Reading a nanobody interface on a bacterial NIPSNAP protein

The surface this nanobody covers on its target, a bacterial NIPSNAP domain-containing protein, has two parts. Helices present nonpolar side chains with acidic ones at their edge, and a neighbouring loop offers exposed backbone and a tryptophan.

Target: MDVQFGKLGAALEIIKEWGAEKKKSSGFAKSTGGVVYTGYIGVSAAHIVDEYVFNSLDEFEKALADMAQPQFKPFAERMAQVIIPGTQKWQIFKIIG

Starting nanobody: QVQLVESGGGLVQAGGSLRLSCAASGRTLFIGLMGWFRQAQGKEREFVATIERFLGQTYYTNSVKGRFTISRDDATNTVYLQMNSLKPEDTAIYYCAAKLLGDYREYRSASAYDYWGQGTQVTVSS

Computed backbone of the complex, before any changes:
């Protein structure tokens, strides 16, 4: 996802706070979670990746369902203000080895 | 597998309002976008509005901005289109569409959406 000009610091702070709440009160607690990186070479520095690893698809589905809980709504609303619309990209991979 | 069922269409006078509903059932946890397209007689299906599931960002075609509002109820997996200040040119079959988690850059394109409802007729009379 791509961050609006001048908003990268705000976006990273929201992800940090949201990540802490995810680990505290959702199925994300079961993930090897919360690796966040930005572009460096060949990728925009305003591009953010938020990466989680789950032990199963079922654990991932449960964690996604938990995002509907009311404690997460303020984080989503704040993030929506700093992300360029239409730039979200979801990539789900199966780890083979 | 996802099934989409639209409701709320009908006949209304110009200046009136309608609220469309789209209920999703089946394996809905991987839906990332839900929205509406419309097709007037003799025209291609065109984008109206869509809502992103997690951040709640909304997108509208220009001709409906300020008149139409899209919203989502997470508890019921239902998306609504509140259509106000309706005009005769809004007359069309309205289709609910859903896109699985993926790349959202082409959210205006019908080909980007994975599941479709059967459509509901909206007719706006002068």
């Amino acid at each position: 996802m791509d961050v609006q000009f001048g908003k990268l610091g705000a976006a990273l702070e929201i992800i940090k706070e949201w990540g802490a709440e995810k680990k505290k009160s959702s199925g994300f607690a079961k993930s090897t979670g919360g690796v966040v990186y930005t572009g460096y070479i060949g990728v925009s520095a305003a591009h953010i990746v938020d990466e989680y690893v789950f032990n199963s698809l079922d654990e991932f589905e449960k964690a996604l369902a938990d995002m509907a809980q009311p404690q997460f709504k303020p984080f989503a609303e704040r993030m929506a203000q700093v992300i360029i619309p239409g730039t979200q990209k979801w990539q789900i991979f199966k780890i083979i080895g | 597998q996802v099934q989409l069922v639209e409701s709320g269409g009908g006949l209304v006078q110009a200046g009136g309002s309608l609220r469309l509903s789209c209920a999703a059932s089946g394996r809905t946890l991987f839906i990332g976008l839900m929205g509406w397209f419309r097709q007037a007689q003799g025209k291609e299906r065109e984008f109206v509005a869509t809502i992103e599931r997690f951040l709640g960002q909304t997108y509208y075609t220009n001709s409906v901005k300020g008149r139409f509002t899209i919203s989502r109820d997470d508890a019921t997996n239902t998306v609504y289109l509140q259509m106000n200040s309706l005009k005769p040119e809004d007359t069309a079959i309205y289709y609910c569409a859903a896109k699985l988690l993926g790349d959202y850059r082409e959210y205006r394109s019908a080909s980007a959406y994975d599941y479709w409802g059967q459509g509901t007729q909206v007719t706006v009379s002068s």

Every structure and effect described here is computed rather than measured. Numbering runs sequentially along each chain, without an antibody scheme. Changes are always in the binder, and each variant is compared with the parent sequence, the best design so far.

Q: Binder L29, in CDR1, rests against target E61 and A65. How would predicted binding shift with L29N?

A: It would probably strengthen. N29 keeps both neighbours and adds a hydrogen bond to E61, although binder R105 and Y107 lose contact with target G86. An amide plausibly suits this acidic edge better than a hydrocarbon does. L29N joins the parent sequence.

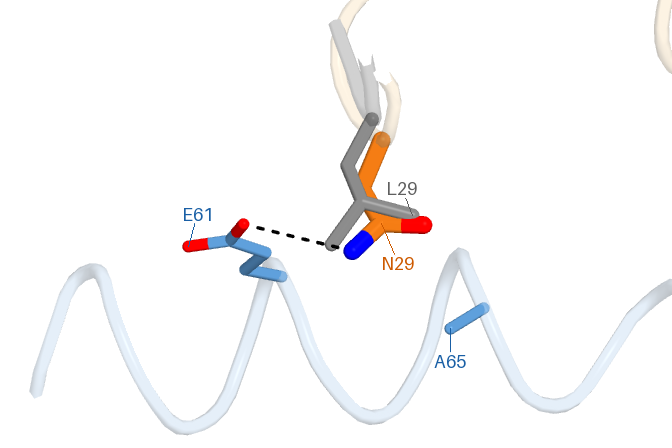
L29N beside target E61 and A65, with the old side chain gray, the new one orange and target residues blue. Each close-up shows one of several predicted models, with close polar atoms joined by dashes; the text follows the consensus of the predictions, so the two can differ.

Q: Binder F30 lies on target L57, F60, E61 and L64. In CDR2, F54 touches target L64, M67 and W90, while Y59 meets P85 and hydrogen-bonds to the G86 backbone. Is F30L+F54V+Y59A predicted to enhance binding?

A: No, predicted binding is about the same, so the parent stays. L30 gives up L64, V54 sits against W18 and W90, and A59 has no lasting partner. Binder R53 and L101 reach target L64, which may compensate for the smaller side chains.

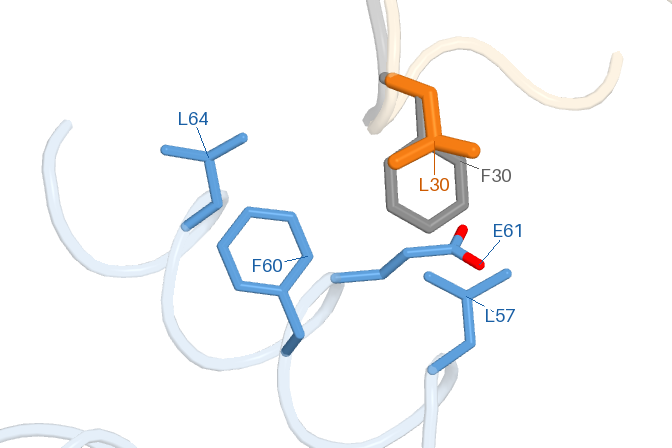
F30L with target L57, F60, E61 and L64.

Q: Binder N29 hydrogen-bonds to target E61, F54 covers L64, M67 and W90, and G102 in CDR3 pairs with the W90 backbone. Say whether N29D+F54S+G102T raises predicted binding.

A: It doesn't; the prediction falls sharply, and no reliable pose emerges. Charge repulsion, lost nonpolar cover and a crowded backbone are all possible causes, but they cannot be separated here.

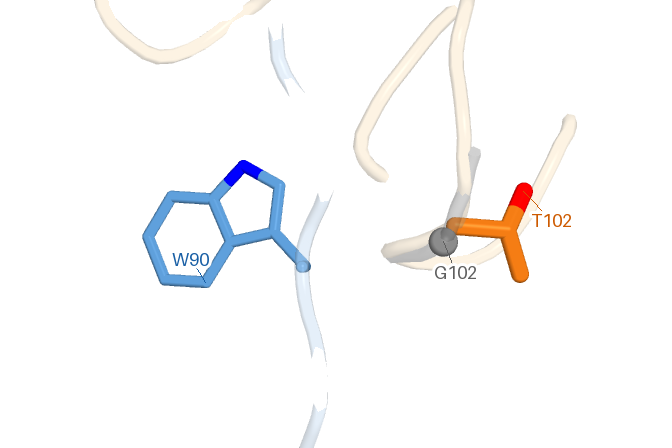
G102T near target W90, with the variant overlaid on the parent's pose.

Q: Binder Y59 leans on target P85 and hydrogen-bonds to the G86 backbone. What would Y59H do to predicted binding?

A: It would probably not shift, and the parent is kept. H59 still touches P85 but loses the contact with G86, suggesting that the tyrosine's hydrogen bond contributes little.

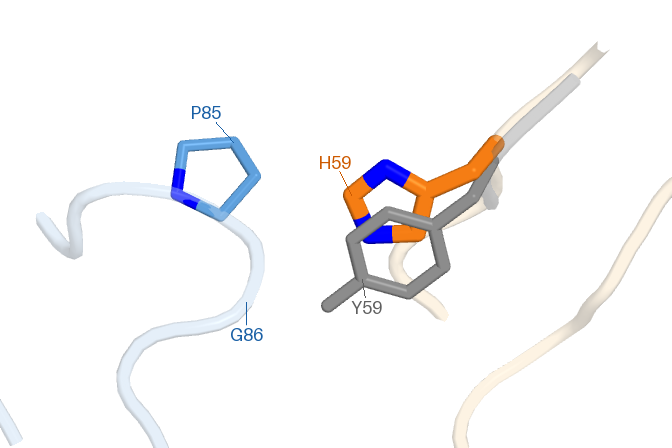
Y59H beside target P85 and G86.

Q: Binder E52, in CDR2, lies against target Q88 and hydrogen-bonds to it. Does E52T enhance binding in the prediction?

A: No, it greatly reduces predicted binding, and the binder has no dependable placement. Threonine is shorter, branched and uncharged, so it may be unable to hold Q88 as glutamate does.

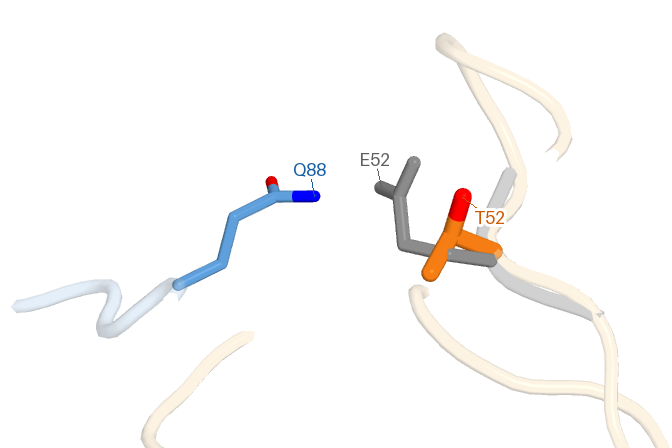
E52T near target Q88, with the variant superimposed on the parent's pose.

Q: Binder L55, in CDR2, nestles among target W18, A76, M79, A80, I83 and Q88. Say whether L55G raises expected binding.

A: It doesn't; expected binding drops steeply. G55 only grazes A76 and A80, and binder Q57 loses its hydrogen bonds to the backbone of target A80 and I83. Removing the side chain probably empties a nonpolar pocket and loosens the loop beside it.

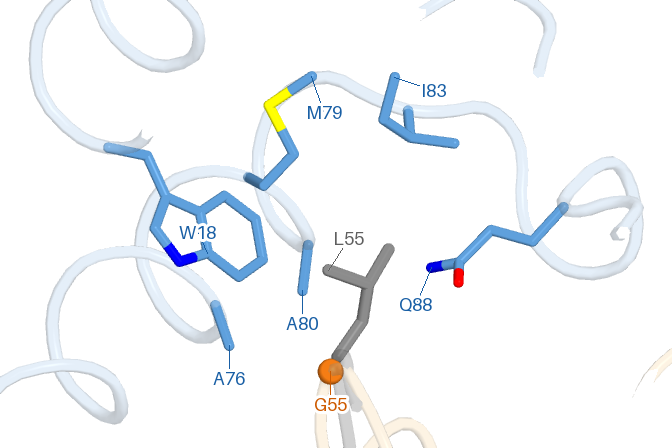
L55G among target W18, A76, M79, A80, I83 and Q88.

Q: Binder F30 covers target L57, F60, E61 and L64, E52 bonds to Q88, and F54 meets L64, M67 and W90. How would predicted binding respond to F30Y+E52N+F54I?

A: It would likely weaken a great deal. Y30 loses L64, N52 keeps the hydrogen bond but not the packing with Q88, and I54 touches W18 and W90. Binder L55 also slips from target A80 and I83. CDR2 may be seated less well, though no single change can be blamed.

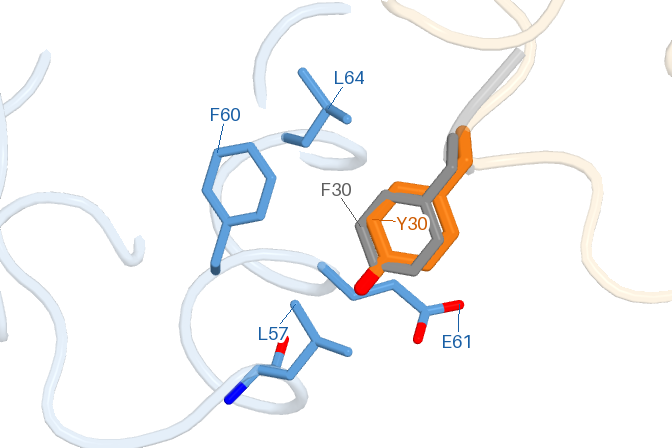
F30Y against target L57, F60, E61 and L64.

Q: Binder L101, in CDR3, sits against target W90 and I92. Is L101H expected to enhance binding?

A: No, predicted binding is much weaker. H101 retains W90 but loses I92, and binder Q57 trades its bonds to the A80 and I83 backbone for one to target Q88. A flat, polar ring seems a poor match for this greasy patch.

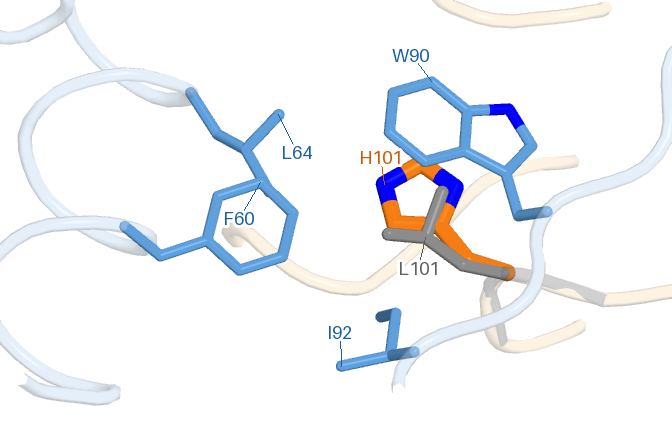
L101H with target F60, L64, W90 and I92.

Q: Binder E52 both touches and hydrogen-bonds to target Q88. Say whether E52N alone raises predicted binding.

A: It doesn't; it lowers the prediction. N52 preserves the hydrogen bond but loses the packing, and binder L55 again leaves target A80 and I83. Since threonine also fares worse, glutamate's length or charge probably helps position CDR2.

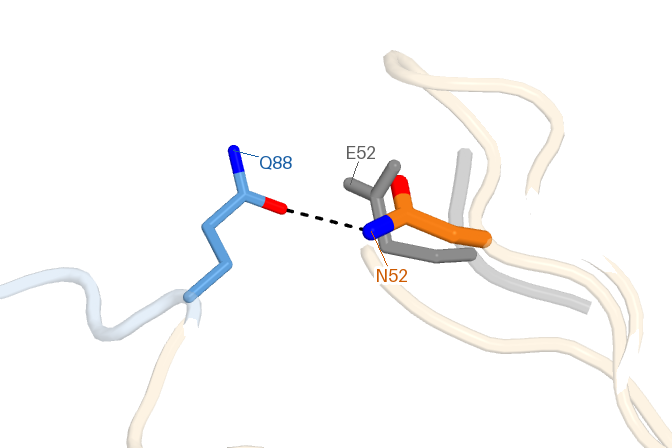
E52N beside target Q88.

Q: Binder R27, in CDR1, forms salt bridges with target D58 and E61. F30 rests on L57, F60, E61 and L64, and G102 pairs with the W90 backbone. How would modelled binding move with R27S+F30Y+G102T?

A: It would likely be far weaker. S27 has no stable contact, and T102 loses the backbone bond, merely brushing Q88, K89 and W90. Y30 gains I92 and a hydrogen bond to E61, while binder Q57 loses its backbone partners. The lost salt bridges and backbone bonds are plausible causes, but none is tested alone.

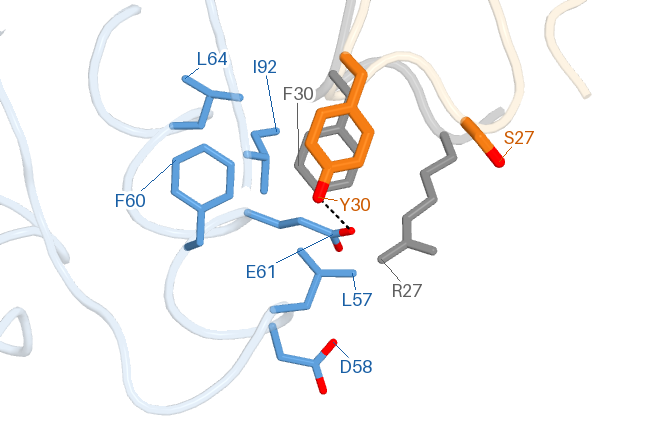
F30Y and R27S with target L57, D58, F60, E61, L64 and I92.

Q: Binder F54 touches target L64, M67 and W90, L101 touches W90 and I92, and D103 lies against K89. Does F54R+L101D+D103E enhance predicted binding?

A: No, it reduces predicted binding severely, leaving no trustworthy pose. Placing charges on the nonpolar surface around W90 is probably costly, though the share of each change is unknown.

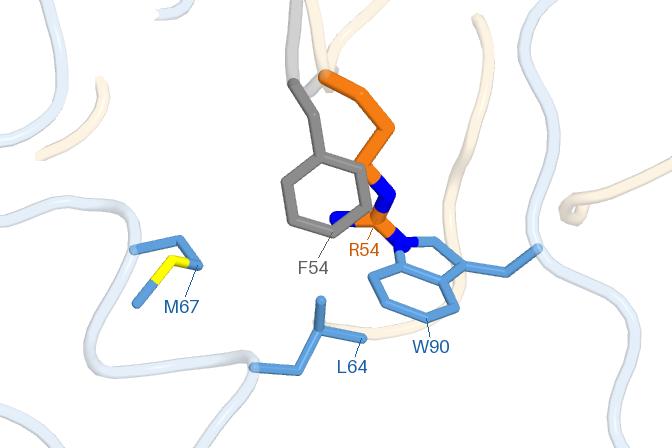
F54R near target L64, M67 and W90.

Q: Binder L55 occupies the pocket of target W18, A76, M79, A80, I83 and Q88. Say whether L55Y raises computed binding.

A: It doesn't; computed binding declines. Y55 keeps most of these neighbours but loses A80, and binder Q57 loses its bond to the I83 backbone and its contact with target P85. The larger ring may displace the adjoining loop.

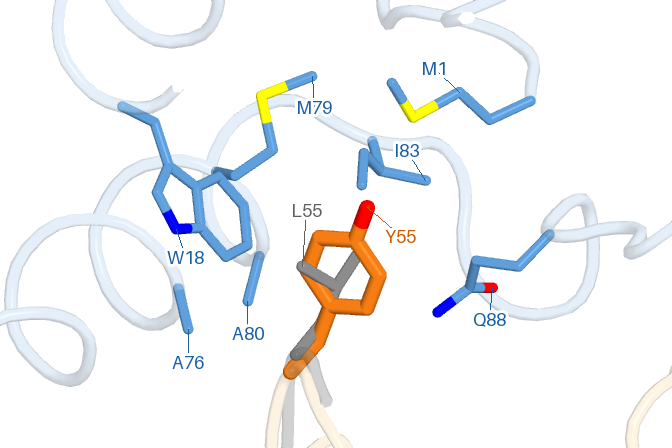
L55Y with target M1, W18, A76, M79, A80, I83 and Q88.

Q: Binder N29 bonds to target E61, and L55 fills the pocket by W18. Y104, in CDR3, rests on target Q88 and W90 and pairs with the Q88 backbone. How would predicted binding shift with N29D+L55F+Y104E?

A: It would likely weaken. D29 puts a negative charge near E61, F55 reaches M1 but loses A80, and E104 keeps the backbone pairing but leaves W90. Binder Q57 also loses its bonds to target A80 and I83. Any of the three changes could contribute.

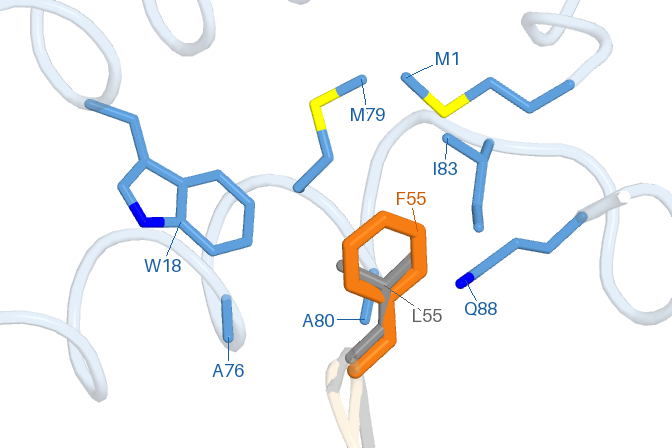
L55F with target M1, W18, A76, M79, A80, I83 and Q88.

Q: Binder F54 lies on target L64, M67 and W90. Is F54L predicted to enhance binding?

A: No, predicted binding is essentially unaltered, so the parent stands. L54 keeps M67 and W90 and exchanges L64 for W18, while binder R53 takes up target L64. This position apparently can do without an aromatic ring.

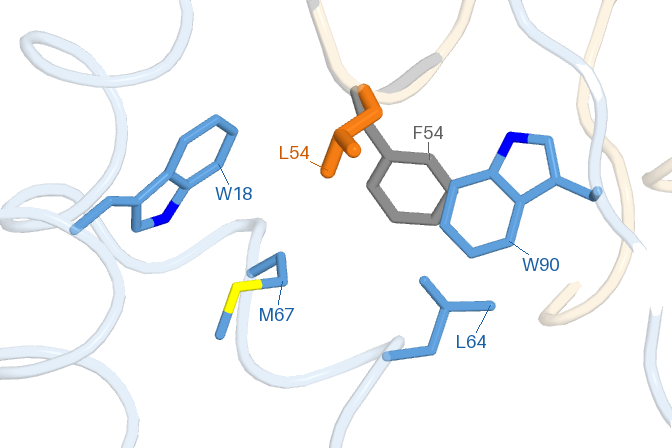
F54L among target W18, L64, M67 and W90.

Q: Binder L55 contacts target W18, A76, M79, A80, I83 and Q88. Say whether L55M raises predicted binding.

A: It doesn't; it lowers the prediction. M55 holds every neighbour except A76, yet binder Q57 again loses its bond to the I83 backbone. With smaller, larger and now unbranched replacements all faring worse, the pocket seems to favor leucine's particular shape.

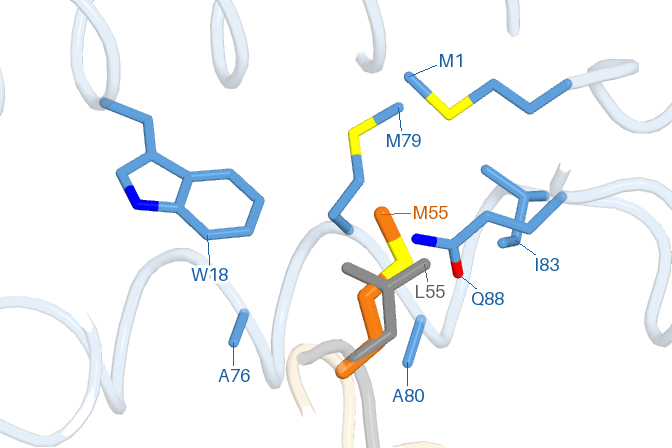
L55M with target M1, W18, A76, M79, A80, I83 and Q88.

Q: Binder F30 touches target L57, F60, E61 and L64, and Y59 meets P85 and G86. Y104 lies on Q88 and W90 and pairs with the Q88 backbone. What would F30L+Y59M+Y104F do to predicted binding?

A: It would probably strengthen, and all three changes enter the parent sequence. L30 keeps F60 and E61, M59 keeps P85, and F104 preserves the tyrosine's contacts. Binder L101 gains target F60, and R105 and Y107 return to G86, while N29 loses its hydrogen bond. CDR3 may sit more snugly, but no change earns the credit individually.

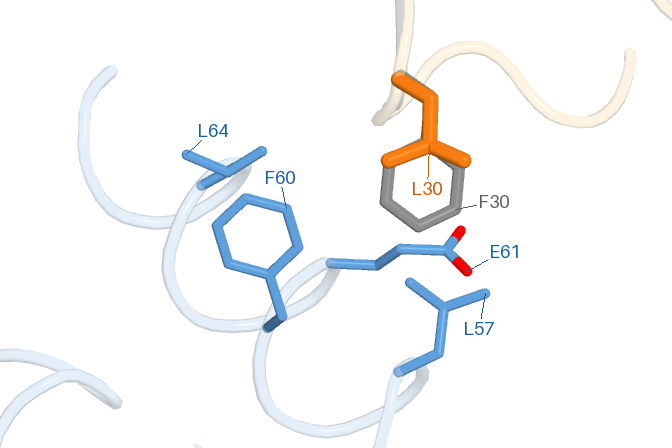
F30L beside target L57, F60, E61 and L64.

Q: Binder R53, in CDR2, only skims target L64 and A65. L101 now touches F60, W90 and I92, and G102 pairs with the W90 backbone. Does R53L+L101I+G102W enhance expected binding?

A: No, expected binding is far weaker. L53 finds no consistent partner, and I101 loses I92 but takes over the backbone bond to W90. W102 lies on W90 and I92, and binder L30 leaves target F60. The bulky tryptophan may shift CDR3, although the contacts do not settle the cause.

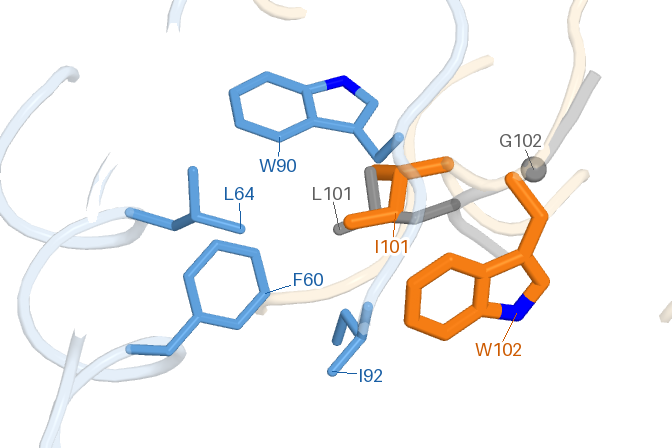
L101I and G102W with target F60, L64, W90 and I92.

The best design overall carries L29N+F30L+Y59M+Y104F. It is predicted to bind better than the starting nanobody, with a confidently modelled interface.

Final sequence: QVQLVESGGGLVQAGGSLRLSCAASGRTNLIGLMGWFRQAQGKEREFVATIERFLGQTMYTNSVKGRFTISRDDATNTVYLQMNSLKPEDTAIYYCAAKLLGDFREYRSASAYDYWGQGTQVTVSS

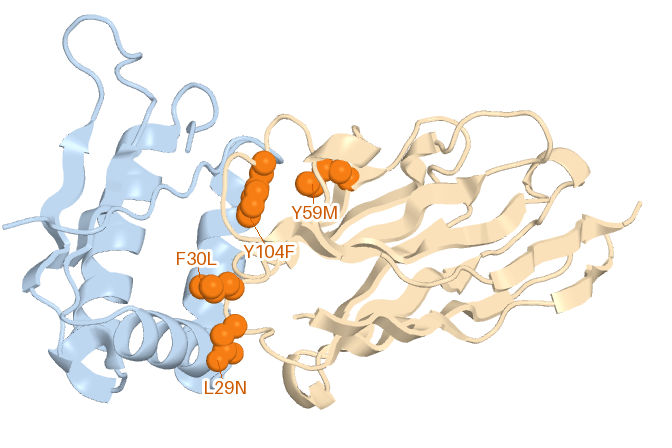
The final complex, with the target pale blue, the binder pale orange and side chains that differ from the start as orange spheres.

What does this target want from a binder? The predictions favor leucine at binder position 55, in the pocket of target W18, M79, A80 and I83, with binder Q57 bonded to the backbone alongside. They favor glutamate at 52 against target Q88 and leucine at 101 against W90 and I92. Every change made alone at 52, 55 or 101 weakens predicted binding.

Along the target's loop, the favored design pairs binder G102, F104 and R105 with the backbone of W90, Q88 and G86, and R105 forms a salt bridge with target D2. Every variant replacing G102 fares much worse, though always in company with other changes. At the acidic edge near target E61, the predictions favor a neutral amide at binder 29, and the best design retains the positive charge of R27.

There is more latitude at binder 30 and 54, where leucine can stand in for phenylalanine, and at 59, which accepts several side chains. The predictions argue against emptying or overfilling the pocket at 55, shortening 52, or putting a polar ring at 101. Less directly, they also discourage negative charge beside target E61 and charged side chains on the nonpolar patch around W90.